# Designing a minibinder for a Flavobacteriales RNA polymerase sigma factor

Target sequence: MDDSIIEHFRHGDEDKAFRLLISTYQERLYHHIRRMVRSHDDTDDILQNTFIKAFKGMGRFRGESRLYSWLYRIATNETYTFLEKRKRTQDTIPFDTSEVDRAENDGPDGDEIMKRLLLAVSLLPEKQQLVFQLKYFEELKYEEISEVTGTSVGALKSSYHIAVKKIEKSLQADRTF

Starting binder: MTREERFQRVIEENKEFFDSYPEEKRKRLIEELNNARKRGTAIMRALGYLVYGPEDYEASLKR

Every structure and outcome here is a computed prediction, with no affinity measured.

## Round 1: V10->F, N14->T, G48->W

Are these changes neutral for predicted binding? No, they are very detrimental. In the binder's first helix, V10 brushes target Q48 and I52, while N14 hydrogen-bonds to target N49. G48, in the second helix, has no steady contact. The variant finds no reliable pose, perhaps because two large rings are hard to accommodate. The starting design remains the template.

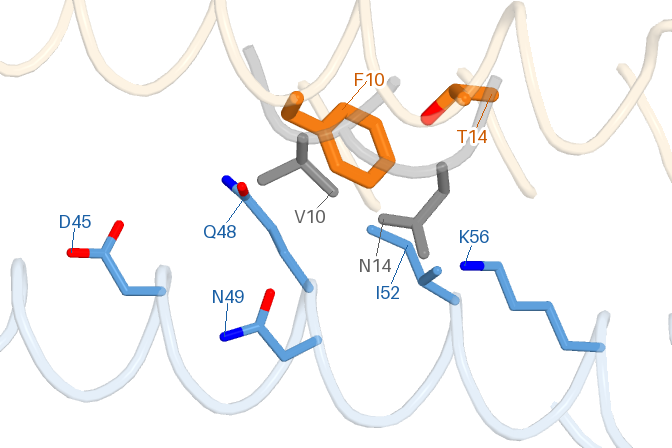
V10->F and N14->T near target Q48, N49 and I52, with old side chains gray, new ones orange and target residues blue. In every panel, a dashed line is a polar contact in that particular model; the text follows the consensus of the predictions, so the two can differ.

## Round 2: E32->Q, A36->Y, R39->L

Assume these go into the second helix. Is binding predicted to drop? Yes, sharply. Neutral Q32 gives up the salt bridge to target R19. Y36 gains packing on target R19, I22 and S23, and L39 reaches target V148, but the binder shifts and loses contacts with E14 and D15. The new packing apparently cannot compensate.

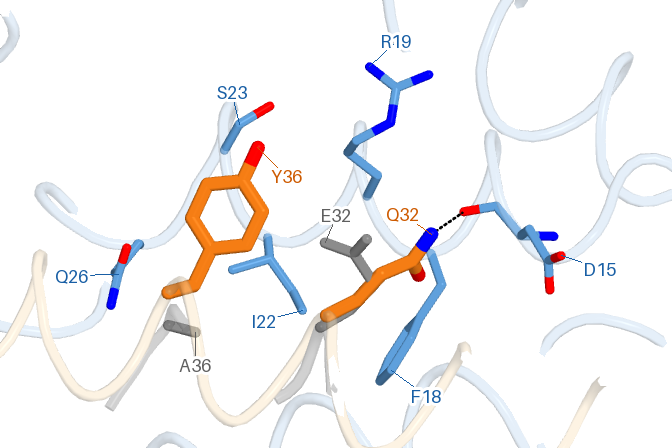
A36->Y and E32->Q near target R19, I22 and S23, with the old binder overlaid on the new pose.

## Round 3: R37->L, M44->H, E55->T

What's the verdict on this trio: help, hindrance or neither? A major hindrance to predicted binding. In the template, R37 grazes target D44, M44 rests on target H40, and E55, in the third helix, hydrogen-bonds to target S39. No convincing pose emerges, and these modest contacts don't reveal why.

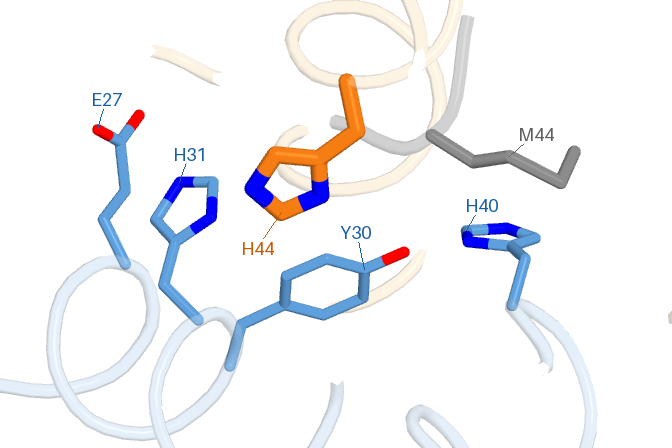
M44->H near target Y30, H31 and H40.

## Round 4: K25->E, L29->T, E55->L

Is this set neutral? No, predicted binding is far worse, with no dependable pose. Binder K25 forms a salt bridge with target E14 and lies against D15, so a glutamate there probably meets repulsion. T29 also offers less hydrophobic surface where L29 packs on target F18.

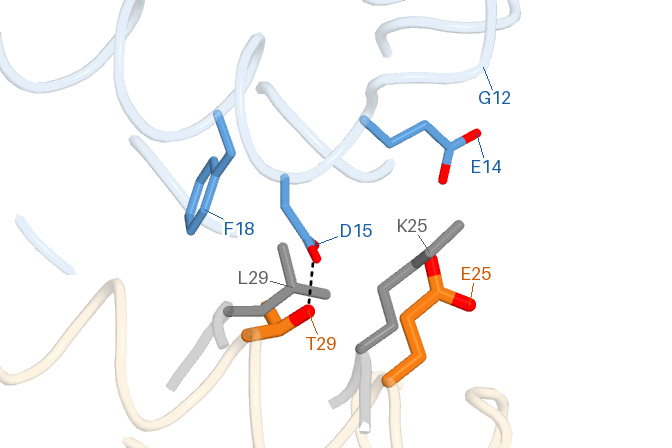
K25->E and L29->T near target E14, D15 and F18.

## Round 5: L29->N, Y49->I, P54->R

Suppose we make these swaps. Does predicted binding fall? Yes, steeply, and the model cannot settle on a pose. Binder Y49 and P54 have little or no target contact, whereas L29 covers target F18. As with threonine, a polar side chain may suit that aromatic neighbor poorly.

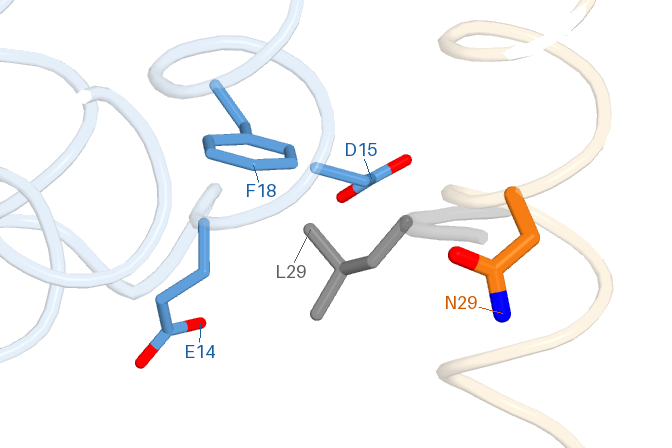
L29->N near target D15 and F18, with the variant overlaid on the template's pose.

## Round 6: K25->R, M44->I, E55->D

Do these conservative swaps help, hinder or do neither? They hinder predicted binding badly. R25 pairs with both target E14 and D15, I44 moves from target H40 to Y30, and D55 loses the bond to target S39. Binder Y21, R28 and I43 also lose packing as the pose shifts, so preserving charge evidently isn't enough.

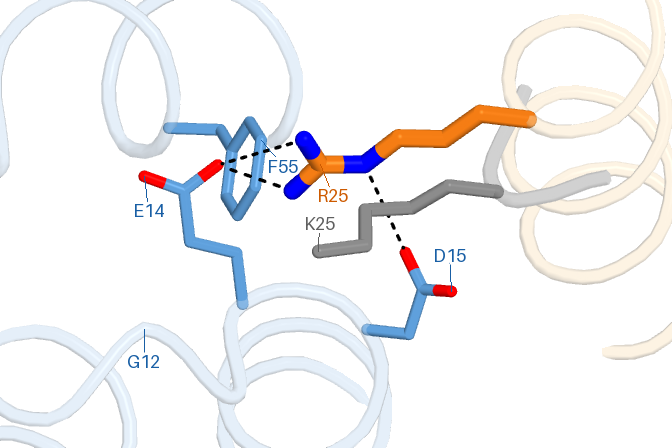
K25->R near target G12, E14 and D15.

## Round 7: N14->R, R28->F, E32->Y

Can these go in without affecting predicted binding? No, it suffers greatly, and no trustworthy pose remains. Binder R28 and E32 form salt bridges with target D15 and R19, which uncharged rings cannot reproduce. Losing both, along with N14's bond to target N49, is a plausible cause.

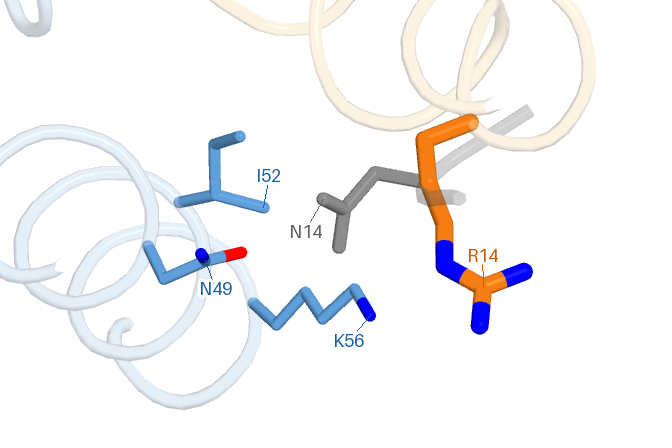
N14->R near target N49, I52 and K56, with the variant overlaid on the template's pose.

## Round 8: E32->D, R37->S, G40->S

With these introduced, is binding predicted to drop? No, it's predicted to rise. D32 keeps the salt bridge to target R19. Where R37 and G40 only skim the surface, S37 hydrogen-bonds to target D44, and S40 bonds to target Q26 and packs on Y30. Small hydroxyl groups seem to suit this polar stretch, though no single change can take the credit.

The binder also shifts: R3 leaves target D41, while R6 now forms salt bridges with D41, D44 and D45. All three changes carry forward as the new template.

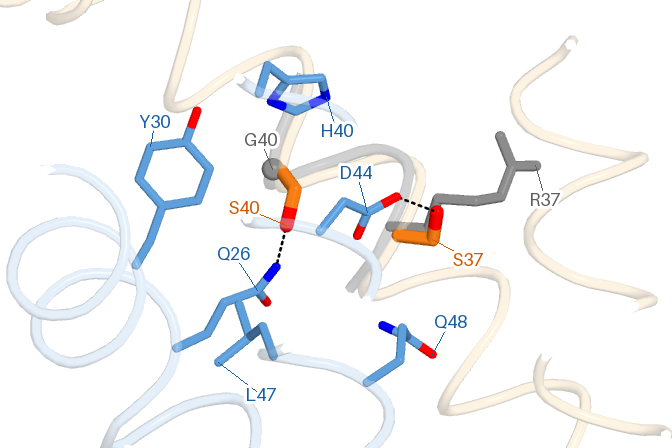
G40->S and R37->S near target Q26, Y30 and D44.

## Round 9: N14->K, R28->N, V51->P

Help, hindrance or neither? Neither, really: predicted binding is about the same. K14 loses hydrogen bonds to target N49 and K56 but still packs on I52. N28 trades a salt bridge with target D15 for a hydrogen bond, and P51 remains peripheral. Even D32's bridge to target R19 lapses, suggesting some slack in these polar contacts. The template stays.

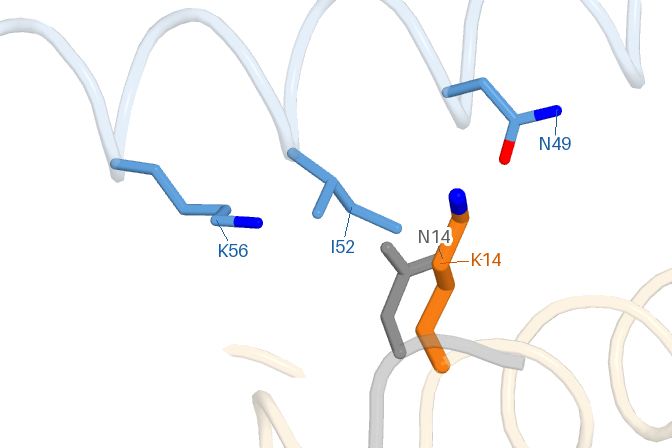
N14->K near target N49, I52 and K56.

## Round 10: L33->I, V51->L, G53->W

Are these larger or reshaped side chains neutral? No, they are predicted to be very harmful. I33 retains packing on target F18, Q48 and I52 but loses a backbone hydrogen bond to Q48. L51 grazes target H31, and W53, in a loop, gains contacts with target V37 and R38. The accompanying shift pulls binder S40 off Q26 and Y30, which may outweigh the gains.

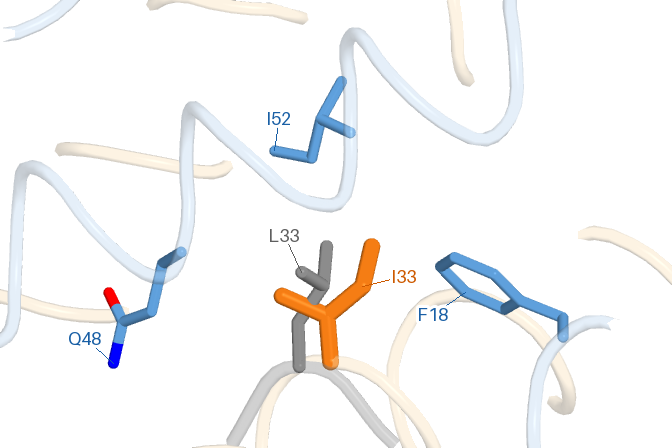
L33->I near target F18, Q48 and I52, with the old binder overlaid on the new pose.

## Round 11: F17->Y, S40->P, I43->V

Assume we make these three. Is binding predicted to weaken? Yes, by a lot. Y17 keeps target F55 and K56 but loses I52. P40 has no hydroxyl for target Q26 and may distort the second helix. The shorter V43 no longer reaches target Q26, E27 or Y30.

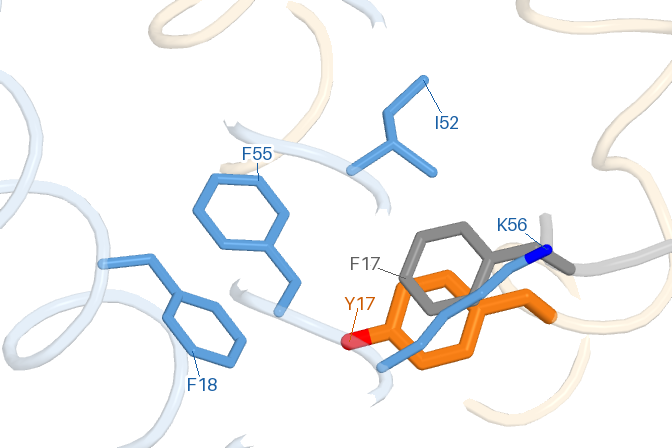
F17->Y near target I52, F55 and K56.

## Round 12: V10->S, S40->Y, E55->I

What's the verdict here? A large hindrance to predicted binding. S10 gains a hydrogen bond to target N49, Y40 swaps its bond to target Q26 for broader packing, and position 55 stays out of contact. Meanwhile binder R6, R9 and N14 lose links to target D44, D45 and N49, respectively. A disturbed first helix may be the problem.

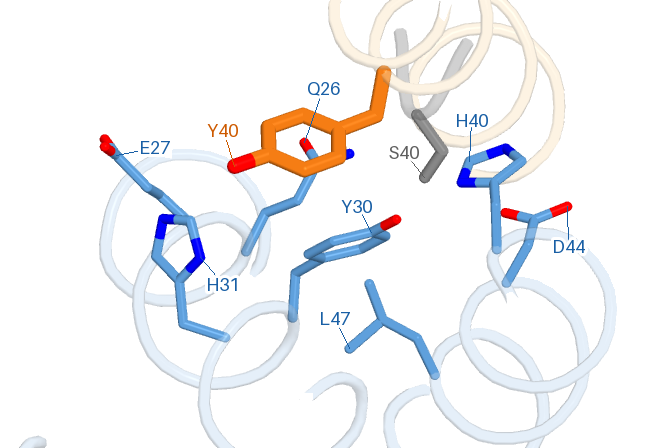
S40->Y near target Q26, E27 and Y30.

## Round 13: R6->E, F18->Q, P54->E

Is this combination neutral? No, predicted binding plunges and no credible pose is found. E6 puts a negative charge where arginine pairs with target D41, D44 and D45, making repulsion likely. Binder Q18 also replaces a ring that packs on target I52, while P54 has no steady contact to lose.

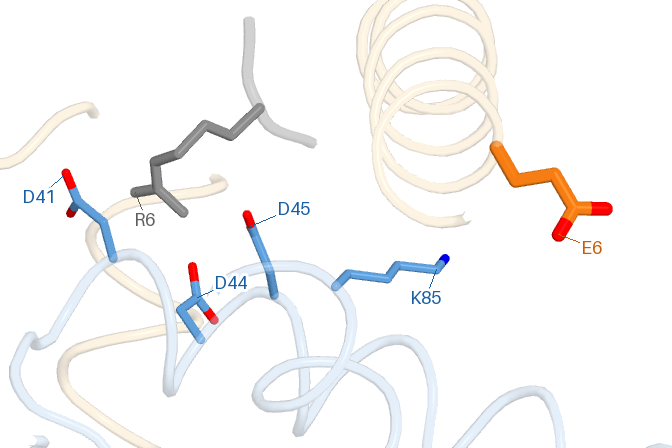
R6->E near target D41, D44 and D45, with the variant overlaid on the template's pose.

## Round 14: N14->Q, F17->N, K25->E

If these go in, should we expect weaker binding? Yes, much weaker, with the pose left unresolved. Q14 lengthens a hydrogen-bonding side chain, and N17 removes the ring lying on target I52, F55 and K56. E25 again faces acidic target E14 and D15. The last two look the likelier culprits.

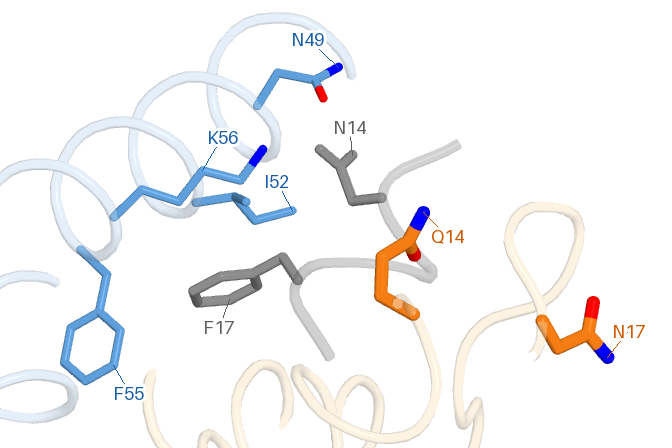
N14->Q and F17->N near target N49, I52 and F55, with the variant overlaid on the template's pose.

## Round 15: L47->K, L50->A, V51->I

Do these second-helix changes help, hinder or do neither? They help predicted binding. K47 keeps leucine's packing on target H31 and adds a salt bridge to E27, as lysine's long, charge-tipped chain allows. A50 and I51 give up only faint contacts as the pose adjusts. The bridge is an appealing explanation, though it isn't tested alone. All three join the template.

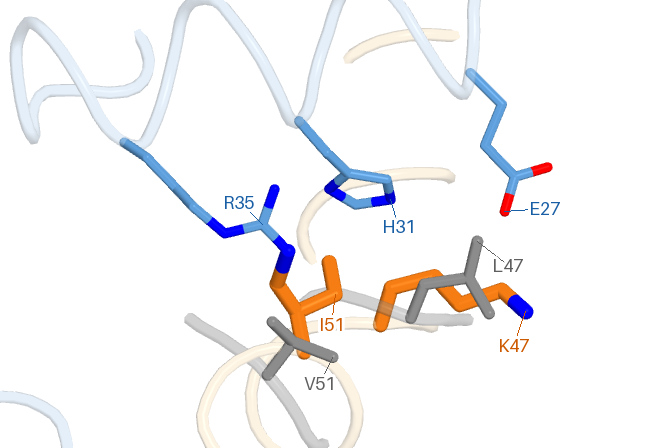
V51->I and L47->K near target E27, H31 and R35, with the old binder overlaid on the new pose.

## Round 16: R6->Y, D56->E, L61->A

Are these neutral for predicted binding? No, they are severely detrimental. Y6 still packs on target D41 but forfeits all three salt bridges, probably the main cost. In the third helix, E56 and A61 lose only glancing contacts. Binder I43 also slips off target Q26 and E27.

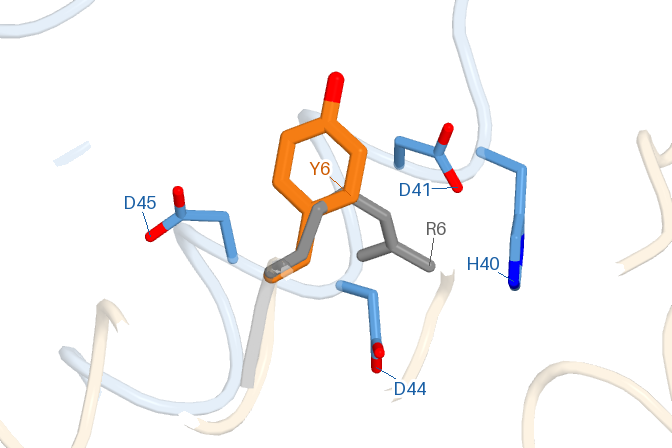
R6->Y near target D41, D44 and D45.

## Round 17: L33->D, I43->R, Y57->N

Suppose these are introduced. Is binding predicted to drop? Yes, heavily. The template's L33 packs on target F18 and I52, I43 on Y30, and Y57 on F132 and Y136. The variant adopts a different pose, pairing D33 with target R35, R43 with E139 and N57 with D109. These contacts seem a poor substitute for hydrophobic packing.

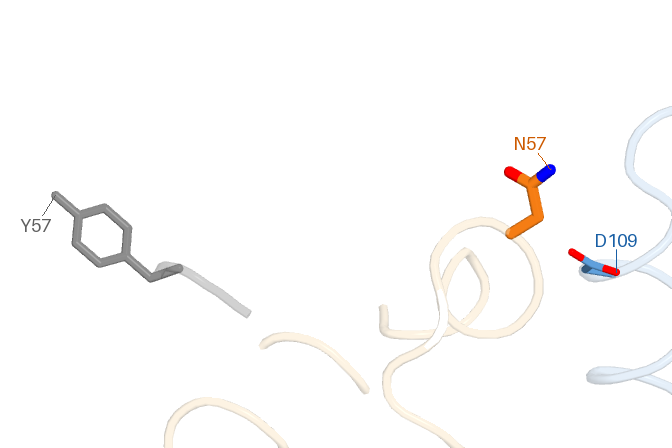
Y57->N near target D109, with the old binder overlaid on the new pose.

## Round 18: R9->M, F18->I, S40->Y

Help, hindrance or neither? Neither: predicted binding stays roughly level. M9 loses the salt bridge to target D45, and I18 loses touch with target I52. Y40 gives up bonds to target Q26 and D44 but packs on Q26, E27 and Y30 and hydrogen-bonds to H31. Gains may balance losses, and tyrosine alone probably doesn't explain round 12. The template is unchanged.

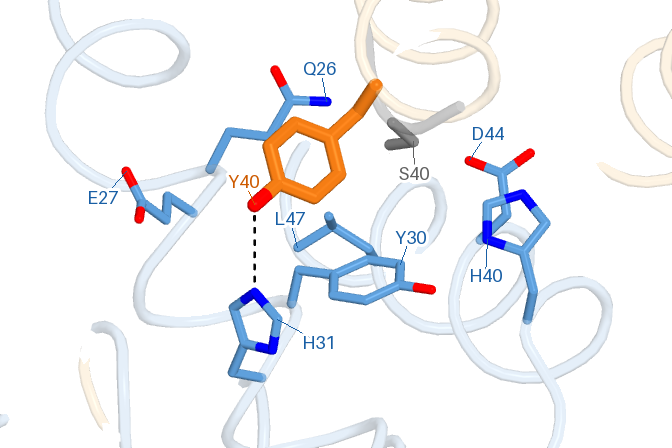
S40->Y near target Q26, Y30 and H31.

## Round 19: R6->W, K47->V, I51->T

Is this set neutral? No, predicted binding is far poorer. W6 abandons the acidic cluster for target Q48, N49 and I52. V47 keeps packing but cannot form the salt bridge to target E27, while T51 gains contact with target H31. Extra packing apparently fails to replace the lost charge pairs.

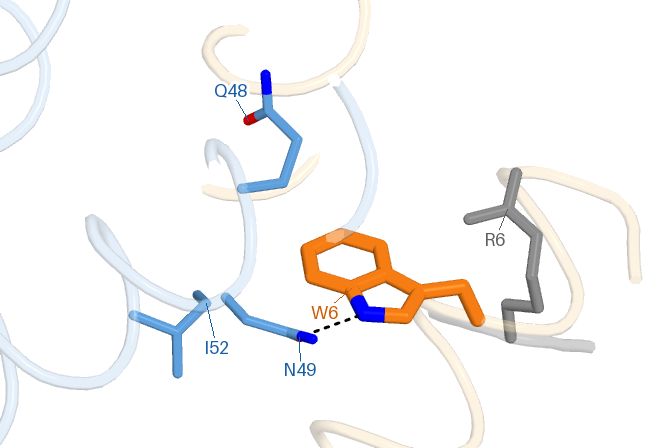
R6->W near target Q48, N49 and I52, with the old binder overlaid on the new pose.

## The resulting design

The best design is the template from round 15, combining E32->D, R37->S, G40->S, L47->K, L50->A and V51->I. It has a confidently modelled interface and is predicted to bind far better than the start.

Final binder: MTREERFQRVIEENKEFFDSYPEEKRKRLIEDLNNASKRSTAIMRAKGYAIYGPEDYEASLKR

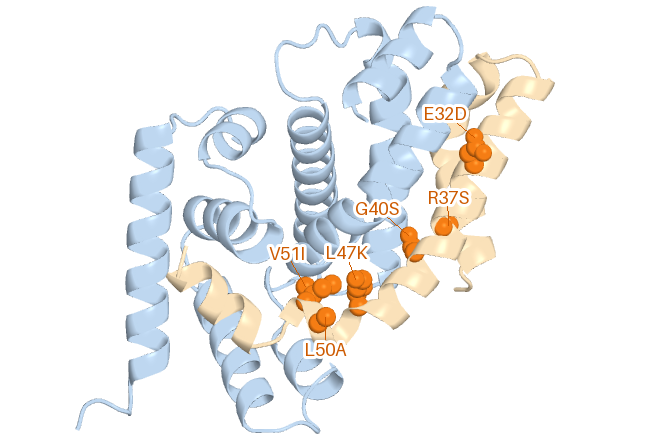
The final complex, with the target pale blue, the binder pale orange and changed side chains as orange spheres.

## What this target wants

Because changes come in threes, preferences at individual positions are inferences. The predictions favor matched charges: binder R6 against target D41, D44 and D45, K25 against E14, K47 against E27, and an acid at 32 against R19.

They also favor hydrophobic packing, with binder F17, L29 and L33 covering target F18, I52 and F55, I43 on Y30, and Y57 on F132 and Y136. Serines at binder positions 37 and 40 supply hydrogen bonds to target D44 and Q26, although tyrosine can be tolerated at 40. Binder positions 9, 14, 18 and 28 also show some latitude.

The predictions argue against acids at binder positions 6 and 25, aromatic rings in place of R6, polar residues at 17, 29 and 33, and new packing that displaces established contacts.